# Nanobody design against a Dialister mannose-6-phosphate isomerase type II C-terminal domain-containing protein

Target sequence: MLNEIVHKPWGRYIILYRGLNYKMKLIEINPGAKLSLQLHAYRSEHWIITGGIALCTLGNKSMIFRKGESLDIPVGVKHRLENIGNSLLCVIEEQRGKYIEEDDITRLDDIYGRIKDK

Starting nanobody, numbered sequentially along the chain: QVQLVETGGGLVQAGGSLRLSCAASGSTSSIYAMGWFRQAPGKEREFVATIFIESGPPYYADSVKGRFTISRDNGKNMVYLQMHSLKPEDTAIYYCAAHVSSNAEYFFVFNYWGQGTQVTVSS

The two are predicted to dock like this:
């Protein structure tokens, strides 16, 4: 079975599973890269670090997570993954909710220029 | 209870250097990591560097690698940020932060923060 691979400025993700109200991704983040600060209106997420070292933002909290550590991301809470290490950062992301689509992303800070057309 | 106080901020020309210091006081035996964050006007706070009290390498944001060095003073609960080759983009309030252990935590959370020190880099 071939998995969908999506390339991004910060790395890539691979869709591992799609189900009813559920999606699971493997996220791979290049050394020194970070995702946009973002939130979702209709889904929650769970992150499991499977390799590398992350600086994770959740609301106003800043945390360092390593292999085997995990974080719940409630609906509507701003969050970001940043690879602060020198190797690939690997994260399993579980998504849950009644609407799980890529247009449910509000970017608050994005070094790649994807924050709302202006 | 931990208190963090930053010093060493100021105005500097582009290409210049500054050294920030952070002194920790109070229940410092429970500090397991210290770090620096910064916030420019109108921007979200961003990670700069961290150092662990146990062994291990320091970690840096990509934007400061090769220019900034985090270090600590053995036995003094002091952390420093040596900044070289400063750019106007480094202009921000710099915050010292610490992970103070609690019984319920299994990861490093920066749960104590200083008041910040202003760094202004003129072009």
């Amino acid at each position: 079975m071939l998995n969908e691979i999506v390339h991004k400025p910060w790395g890539r993700y691979i869709i591992l599973y799609r189900g009813l109200n559920y999606k699971m991704k493997l996220i791979e983040i290049n050394p020194g890269a970070k995702l946009s600060l973002q939130l979702h209106a209709y889904r929650s997420e769970h992150w499991i670090i499977t390799g590398g070292i992350a600086l994770c933002t959740l609301g106003n909290k800043s945390m360092i997570f390593r292999k085997g550590e995990s974080l719940d991301i409630p609906v509507g809470v701003k969050h970001r993954l940043e690879n602060i290490g020198n190797s690939l950062l690997c994260v399993i992301e579980e998504q849950r909710g009644k609407y799980i689509e890529e247009d449910d992303i509000t970017r608050l800070d994005d070094i790649y220029g994807r924050i709302k057309d202006k | 209870q931990v208190q963090l106080v930053e010093t060493g901020g100021g105005l500097v020309q582009a290409g210049g250097s500054l050294r920030l210091s952070c002194a920790a006081s109070g229940s410092t035996s429970s500090i397991y990591a210290m770090g620096w964050f910064r916030q420019a006007p109108g921007k979200e706070r961003e990670f700069v560097a961290t150092i662990f009290i146990e062994s291990g390498p320091p970690y840096y944001a990509d934007s400061v690698k090769g220019r900034f060095t985090i270090s600590r003073d053995n036995g003094k609960n002091m952390v420093y940020l040596q900044m070289h080759s400063l750019k106007p983009e480094d202009t921000a309030i710099y915050y010292c932060a610490a992970h103070v252990s609690s019984n319920a935590e299994y990861f490093f959370v920066f749960n104590y923060w200083g008041q910040g020190t202003q760094v202004t880099v003129s072009s």

Every structure and binding outcome here is a computed prediction, and none comes from measurement.

Round 1. F107G + V109I is a poorer predicted binder than the starting design, which stays the parent. In the binder's CDR3, Phe107 lies against target Met63 and Phe65, whereas glycine, with no side chain, only grazes target Ile64 and Phe65. Ile109 keeps valine's contact with target Met63. The binder's framework contacts also shift: Arg45 loses its hydrogen bond to the backbone of target Asn60, and Glu44 leaves target Leu37, trades a salt bridge with Lys78 for one with Arg80, and nears the like charge of target Asp109. Lost hydrophobic cover, with nothing to replace it, is a plausible cost.

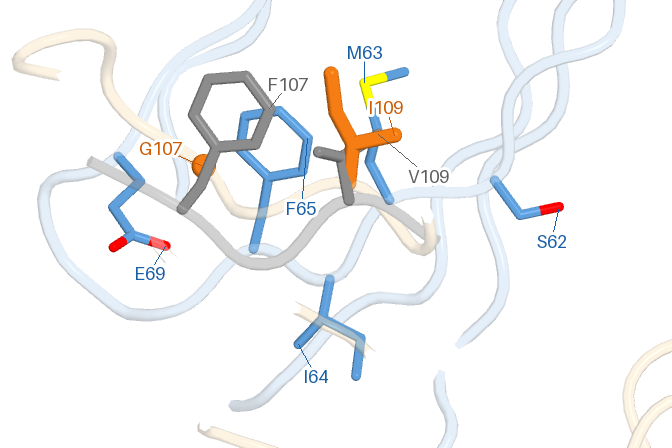
F107G + V109I beside target Met63, Ile64 and Phe65, with old side chains in gray, new ones in orange and target residues in blue. Throughout, dashed lines are the polar contacts of just the one model drawn; the text follows the consensus of the predictions, so the two can differ.

Round 2. Y106S + F108L + V109I gives a much poorer predicted binder, and the parent stands. In the parent's CDR3, Tyr106 brushes target Glu69, Val109 meets target Met63, and Phe108 rests on target Arg66 while its backbone hydrogen-bonds to that of target Ile64. The variant has no reliable modelled placement, so its contacts cannot show which change matters.

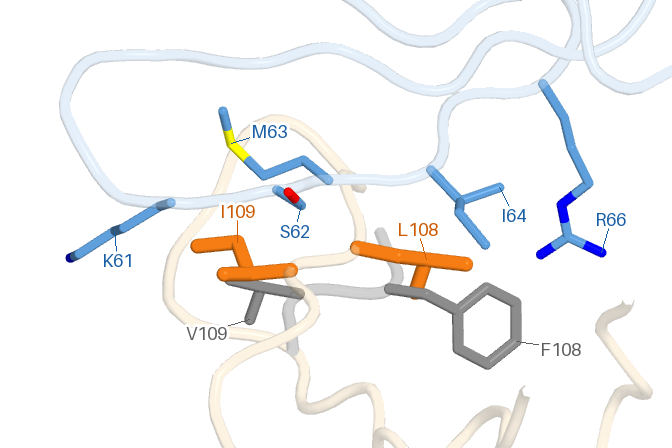
F108L and V109I near target Met63, Ile64 and Arg66.

Round 3. With F107G + F108L + N111A, the nanobody is a far poorer predicted binder and is set aside. Binder Asn111 has no lasting target contact to lose, but the other changes remove the CDR3 rings that cover target Met63, Phe65 and Arg66. Giving up both without adding a contact elsewhere may leave the loop too little grip, though the complex is too uncertain to confirm this.

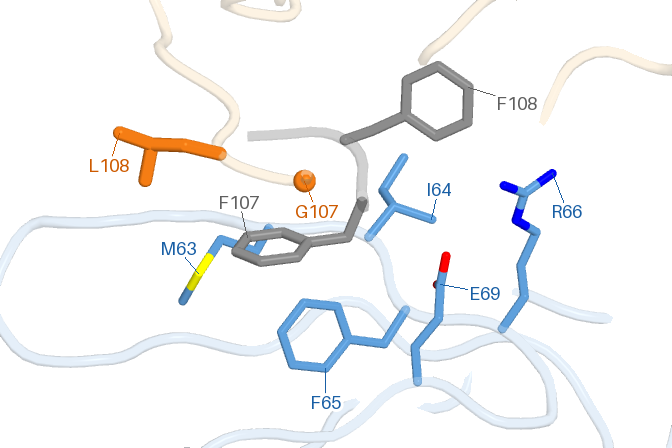
F107G and F108L near target Met63, Phe65 and Arg66, with the variant overlaid on the parent's pose.

Round 4. T50I + Y59W + F108W makes a much poorer predicted binder, so none of it is kept. In the parent's CDR2, Thr50 touches target Ile64, and Tyr59 lies across target loop residues Ile53, Ile84 and Gly85. All three replacements, including the one beside target Arg66, are bulkier. Crowding is possible, but no dependable bound arrangement emerges to show it.

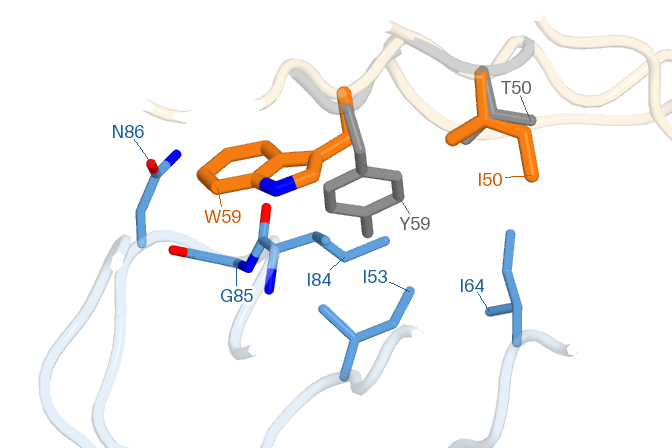
T50I and Y59W near target Ile53, Ile64, Ile84 and Gly85, superimposed on the parent's pose.

Round 5. The pair T50V + F52Y is also a far poorer predicted binder, leaving the parent in place. Both CDR2 residues contact target Ile64. Valine swaps threonine's hydroxyl for a methyl, while tyrosine adds a hydroxyl to the phenyl ring. That such modest changes leave the docking unresolved suggests this patch is sensitive to where polar groups sit, although neither change is tested alone.

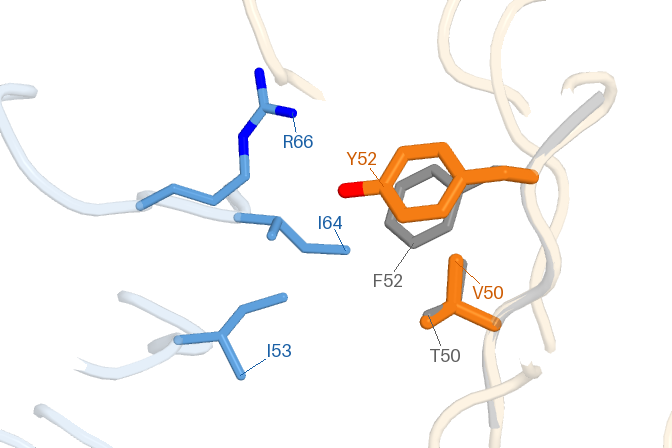
T50V + F52Y near target Ile53, Ile64 and Arg66, placed on the parent's pose.

Round 6. F107L + F108L yields a much poorer predicted binder and is dropped. Leucine keeps both CDR3 positions hydrophobic, but offers less surface than the flat rings lying on target Met63, Phe65 and Arg66. The variant cannot be placed with any certainty, which suggests that hydrophobicity alone does not preserve this loop's fit.

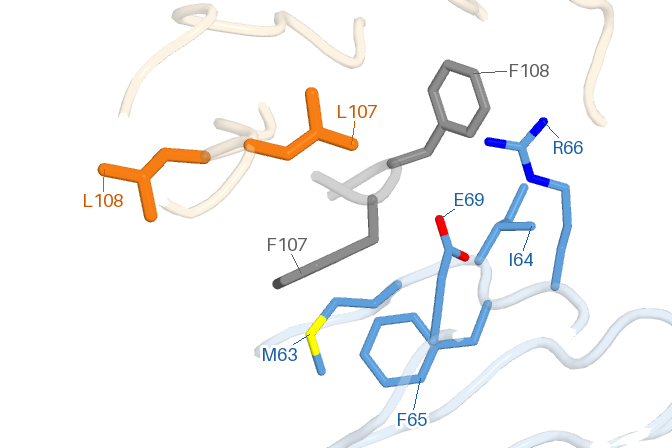
F107L + F108L near target Met63, Phe65 and Arg66, overlaid on the parent's pose.

Round 7. A far poorer predicted binder comes from Y59D + F108L, and the starting design remains the parent. Aspartate puts a short, charged side chain where binder Tyr59 covers target Ile53 and Ile84, a likely mismatch for that nonpolar surface. The CDR3 ring beside target Arg66 goes too, and without a trustworthy complex the two effects cannot be separated.

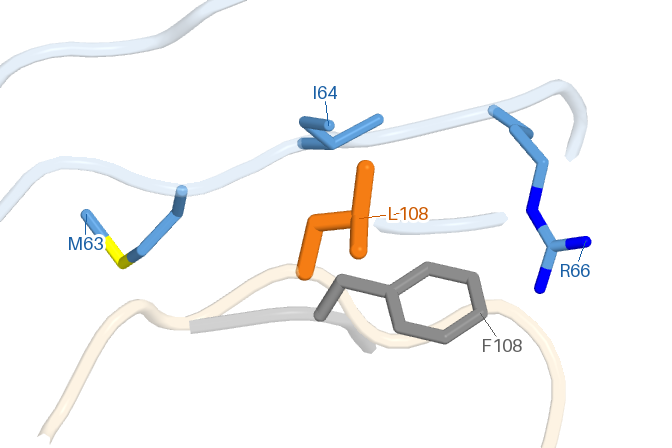
F108L near target Met63, Ile64 and Arg66, shown on the parent's pose.

Round 8. A104E + Y106S is a better predicted binder and becomes the parent. Neither alanine nor glutamate at binder position 104 holds a target contact. Ser106 lightly touches target Arg66 and Glu69, where tyrosine brushed only Glu69. These small differences do not explain the gain, though more polar residues may suit an exposed stretch of CDR3. Y106S also appears in round 2, so its accompanying changes evidently matter.

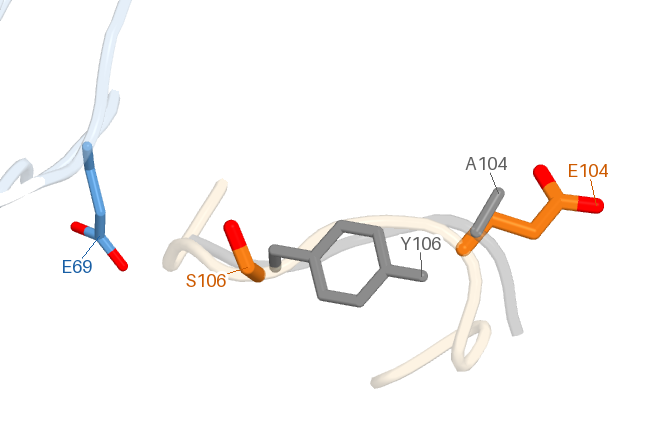
A104E + Y106S with target Glu69.

Round 9. Against this new parent, Y32D + E105N + V109I is a much poorer predicted binder and is not retained. Binder Tyr32 in CDR1 and Glu105 in CDR3 have no persistent target contacts, and isoleucine adds just one carbon to the residue beside target Met63. The parent's contacts do not explain why the variant lacks a well-defined placement; an effect on loop shape is possible.

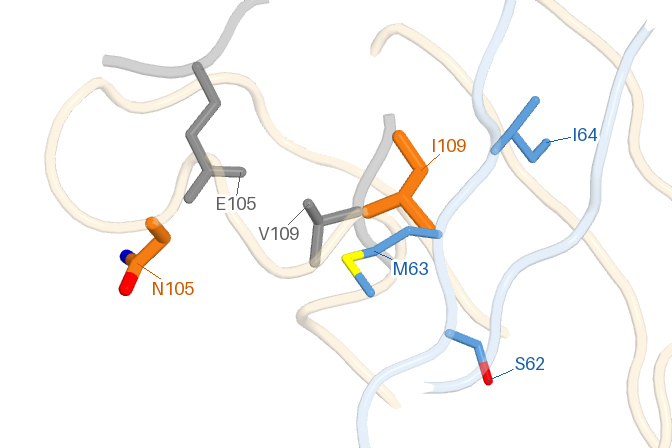
E105N and V109I with target Ser62, Met63 and Ile64, superimposed on the parent's pose.

Round 10. F108P + F110W produces a far poorer predicted binder, and the round 8 parent holds. The backbones of binder Phe108 and Phe110 hydrogen-bond to those of target Ile64 and Ser62, pairing CDR3 with a target strand. Proline lacks an amide hydrogen and restricts the backbone, while tryptophan enlarges the ring that fits against target Ser62 and Ile64. Either could disturb the pairing, but the variant's position is too uncertain to tell.

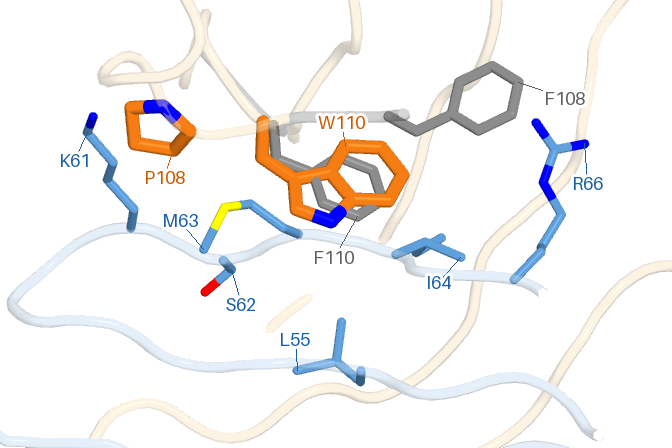
F108P + F110W near target Ser62, Met63, Ile64 and Arg66, placed on the parent's pose.

Round 11. F107P + F108L + N111S is a much poorer predicted binder and goes no further. Binder Pro107 still meets target Phe65 but loses Met63. Leu108 keeps the backbone hydrogen bond to target Ile64 but loses Arg66, and Ser111, like asparagine, makes no regular contact. Elsewhere, binder Phe37 gains target Leu55 and binder His99 gains target Ile64. The backbone bond and these additions apparently cannot make up for reduced side-chain cover along CDR3.

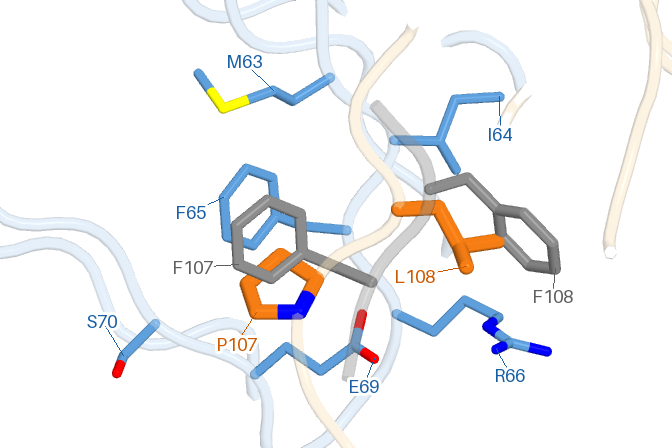
F107P and F108L beside target Met63, Ile64, Phe65 and Arg66.

Round 12. Combining E105N + F108L gives a far poorer predicted binder, so the parent is unchanged. Asparagine removes a charge from a CDR3 position with no stable target contact, and leucine replaces the ring next to target Arg66. No credible complex is modelled. One reading is that a small polar residue at 105 offers nothing to offset the smaller side chain at 108.

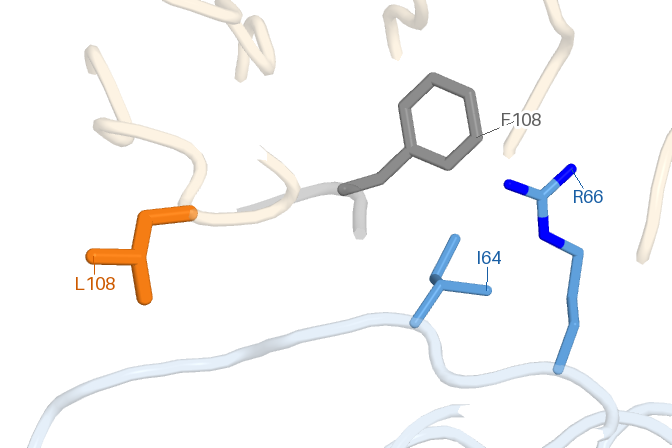
F108L near target Ile64 and Arg66, overlaid on the parent's pose.

Round 13. F107L + F108N + F110Y is rejected as a much poorer predicted binder. It alters all three CDR3 phenylalanines lying along target Ser62 to Arg66, shrinking one, making another small and polar, and adding a hydroxyl to the third. A less hydrophobic face probably suits target Met63, Ile64 and Phe65 badly, though the variant's own contacts are unresolved.

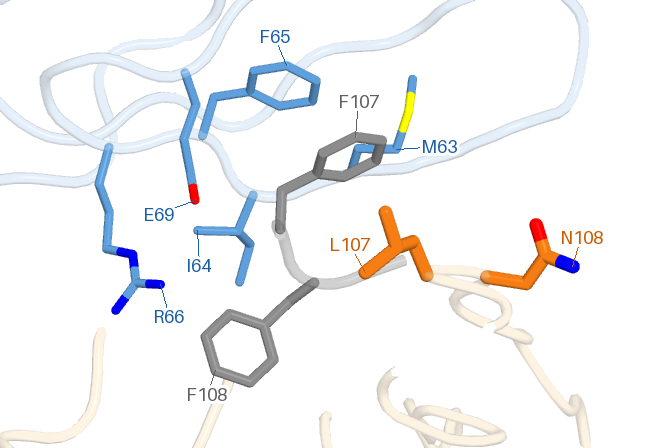
F107L and F108N near target Met63, Phe65 and Arg66, shown on the parent's pose.

Round 14. The Y59V + F108Q variant is a far poorer predicted binder and is discarded. Valine is nonpolar but probably too short to span target Ile53, Ile84 and Gly85 as binder Tyr59 does. Glutamine puts a polar amide in CDR3 near target Ile64 and Arg66. Two contact areas change at once, and the uncertain docking singles out neither.

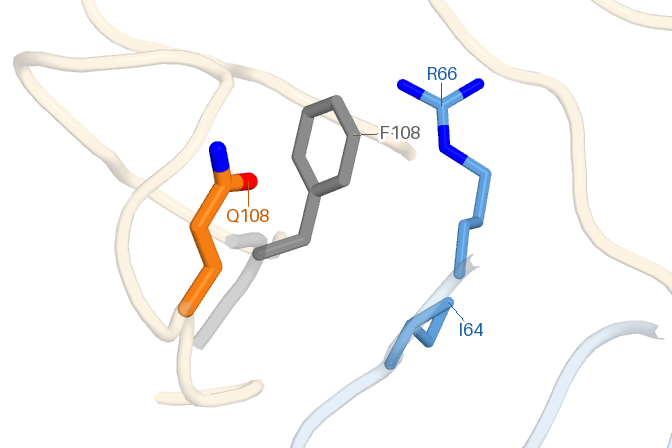
F108Q with target Ile64 and Arg66.

Round 15. Y59P + S106W leaves the nanobody a much poorer predicted binder, and the parent stays. Proline removes the CDR2 aromatic ring from target Ile53, Ile84 and Gly85 and may distort the local backbone. Tryptophan brings bulk back to CDR3 where serine only skims target Arg66 and Glu69. Both are plausible costs, with no firm placement to decide between them.

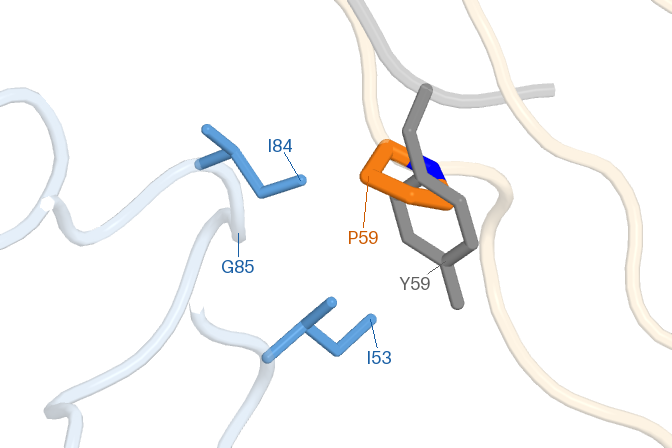
Y59P with target Ile53, Ile84 and Gly85.

Round 16. F52T + Y59H + F107I results in a far poorer predicted binder and is not carried forward. The binder trades Phe52 on target Ile64 for a small polar residue, Tyr59 for a smaller and more polar ring, and Phe107 on target Met63 and Phe65 for a branched chain. Thinner hydrophobic cover across both CDR2 and CDR3 may be why no convincing complex forms in the prediction.

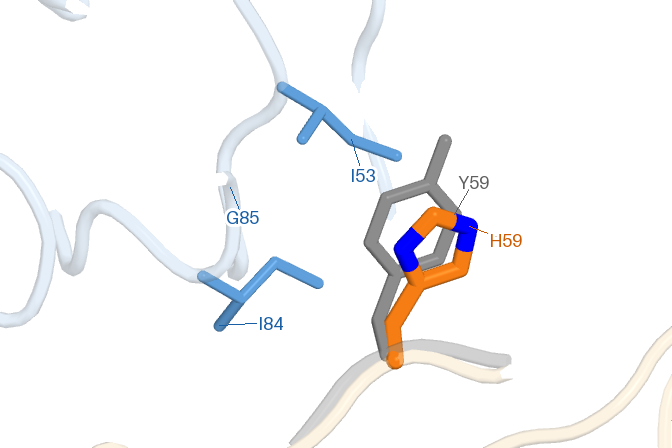
Y59H near target Ile53, Ile84 and Gly85, superimposed on the parent's pose.

Round 17. P57S + V109I is a better predicted binder and takes over as the parent. Binder Ile109 keeps valine's contact with target Met63 and also reaches target Lys61, whose long aliphatic stem can suit a nonpolar neighbour. Position 57 in CDR2 has no steady contact as either residue, though serine may relax the backbone. The added reach could help, but V109I also appears in the poorer variants of rounds 1, 2 and 9, so it cannot take sole credit.

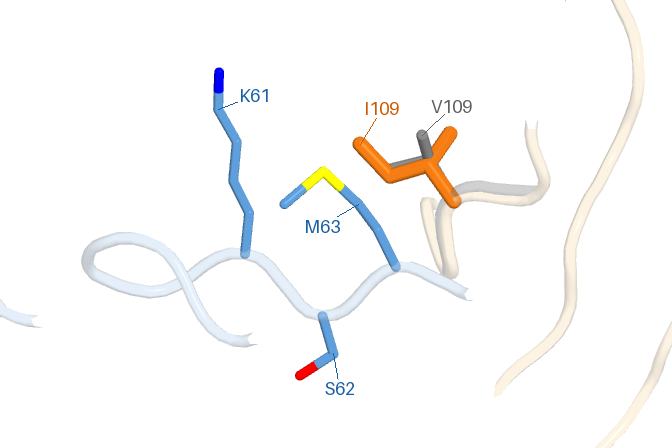
V109I beside target Lys61, Ser62 and Met63.

Round 18. E105W + F107G + F108L makes a better predicted binder than the round 17 parent, and all three changes are kept. Where binder Glu105 had no lasting contact, tryptophan lies against target Leu58, Lys61, Met63 and Leu71, a largely hydrophobic patch suited to its broad ring. Gly107 gives up phenylalanine's hold on target Met63 and Phe65 and only grazes Ile64, Phe65 and Glu69. Leu108 retains the backbone hydrogen bond and shifts its side-chain contact from target Arg66 to Ile64. Binder Ser106 now rests on target Glu69 and hydrogen-bonds to the backbone of target Ser70. F107G and F108L appear together in the much poorer round 3 variant, so the likely interpretation is that Trp105 supplies a replacement anchor while glycine gives the loop room to seat it. The parent also differs from that round, and no variant isolates these effects.

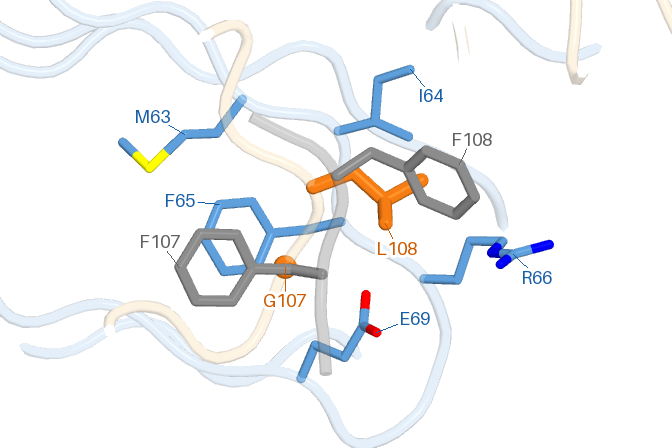
F107G and F108L beside target Met63, Ile64, Phe65, Arg66 and Glu69.

The best design overall is the round 18 variant, carrying P57S + A104E + E105W + Y106S + F107G + F108L + V109I. It is a far better predicted binder than the starting nanobody, and its interface is modelled with confidence.

Final sequence: QVQLVETGGGLVQAGGSLRLSCAASGSTSSIYAMGWFRQAPGKEREFVATIFIESGSPYYADSVKGRFTISRDNGKNMVYLQMHSLKPEDTAIYYCAAHVSSNEWSGLIFNYWGQGTQVTVSS

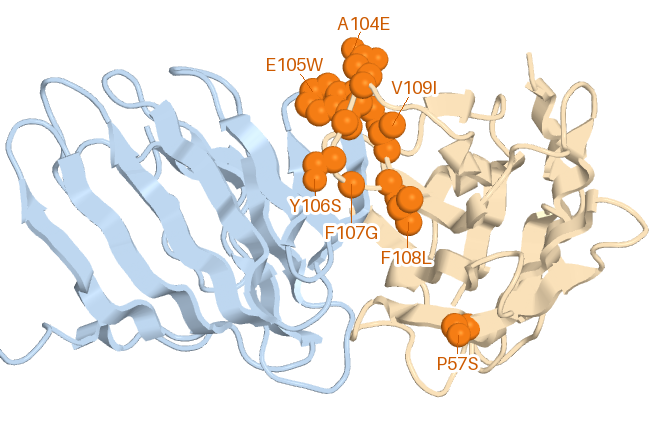
The whole final complex, with the target in pale blue, the binder in pale orange and side chains that differ from the start as orange spheres.

The predictions favor a CDR3 that pairs with the target strand from Lys61 to Phe65, with the backbones of binder residues 108 and 110 bonded to target Ile64 and Ser62. Around that pairing they favor nonpolar side chains: Phe110 on target Ser62 and Ile64, Leu108 on target Ile64, and Ile109 on target Lys61 and Met63. A large aromatic residue at binder 105 covers target Leu58, Lys61, Met63 and Leu71, with a small polar Ser106 beside target Glu69 and Ser70. Gly107 and Leu108 are favored only as part of this arrangement, since every variant that replaces Phe107 or Phe108 without Trp105 is a poorer predicted binder.

In CDR2, the predictions favor keeping Thr50 against target Ile64, Phe52 against target Ile53, Ile64 and Arg66, and Tyr59 against target Ile53 and Ile84. The binder's framework also carries part of the modelled interface, although it is never varied. Its Phe37 and Phe47 cover target Leu55 and, respectively, Ser62 and Ile84. Its Glu44 forms a salt bridge with target Lys78, its Arg45 hydrogen-bonds to target Asn60 and Ser62, and its Lys65 hydrogen-bonds to target Asn86.

The predictions argue against replacing binder Thr50, Phe52, Tyr59 or Phe110, putting proline or a polar residue at 108, and removing aromatic cover from CDR3 without supplying it elsewhere. Each of these cautions rests on combined changes, so none is established for a single substitution.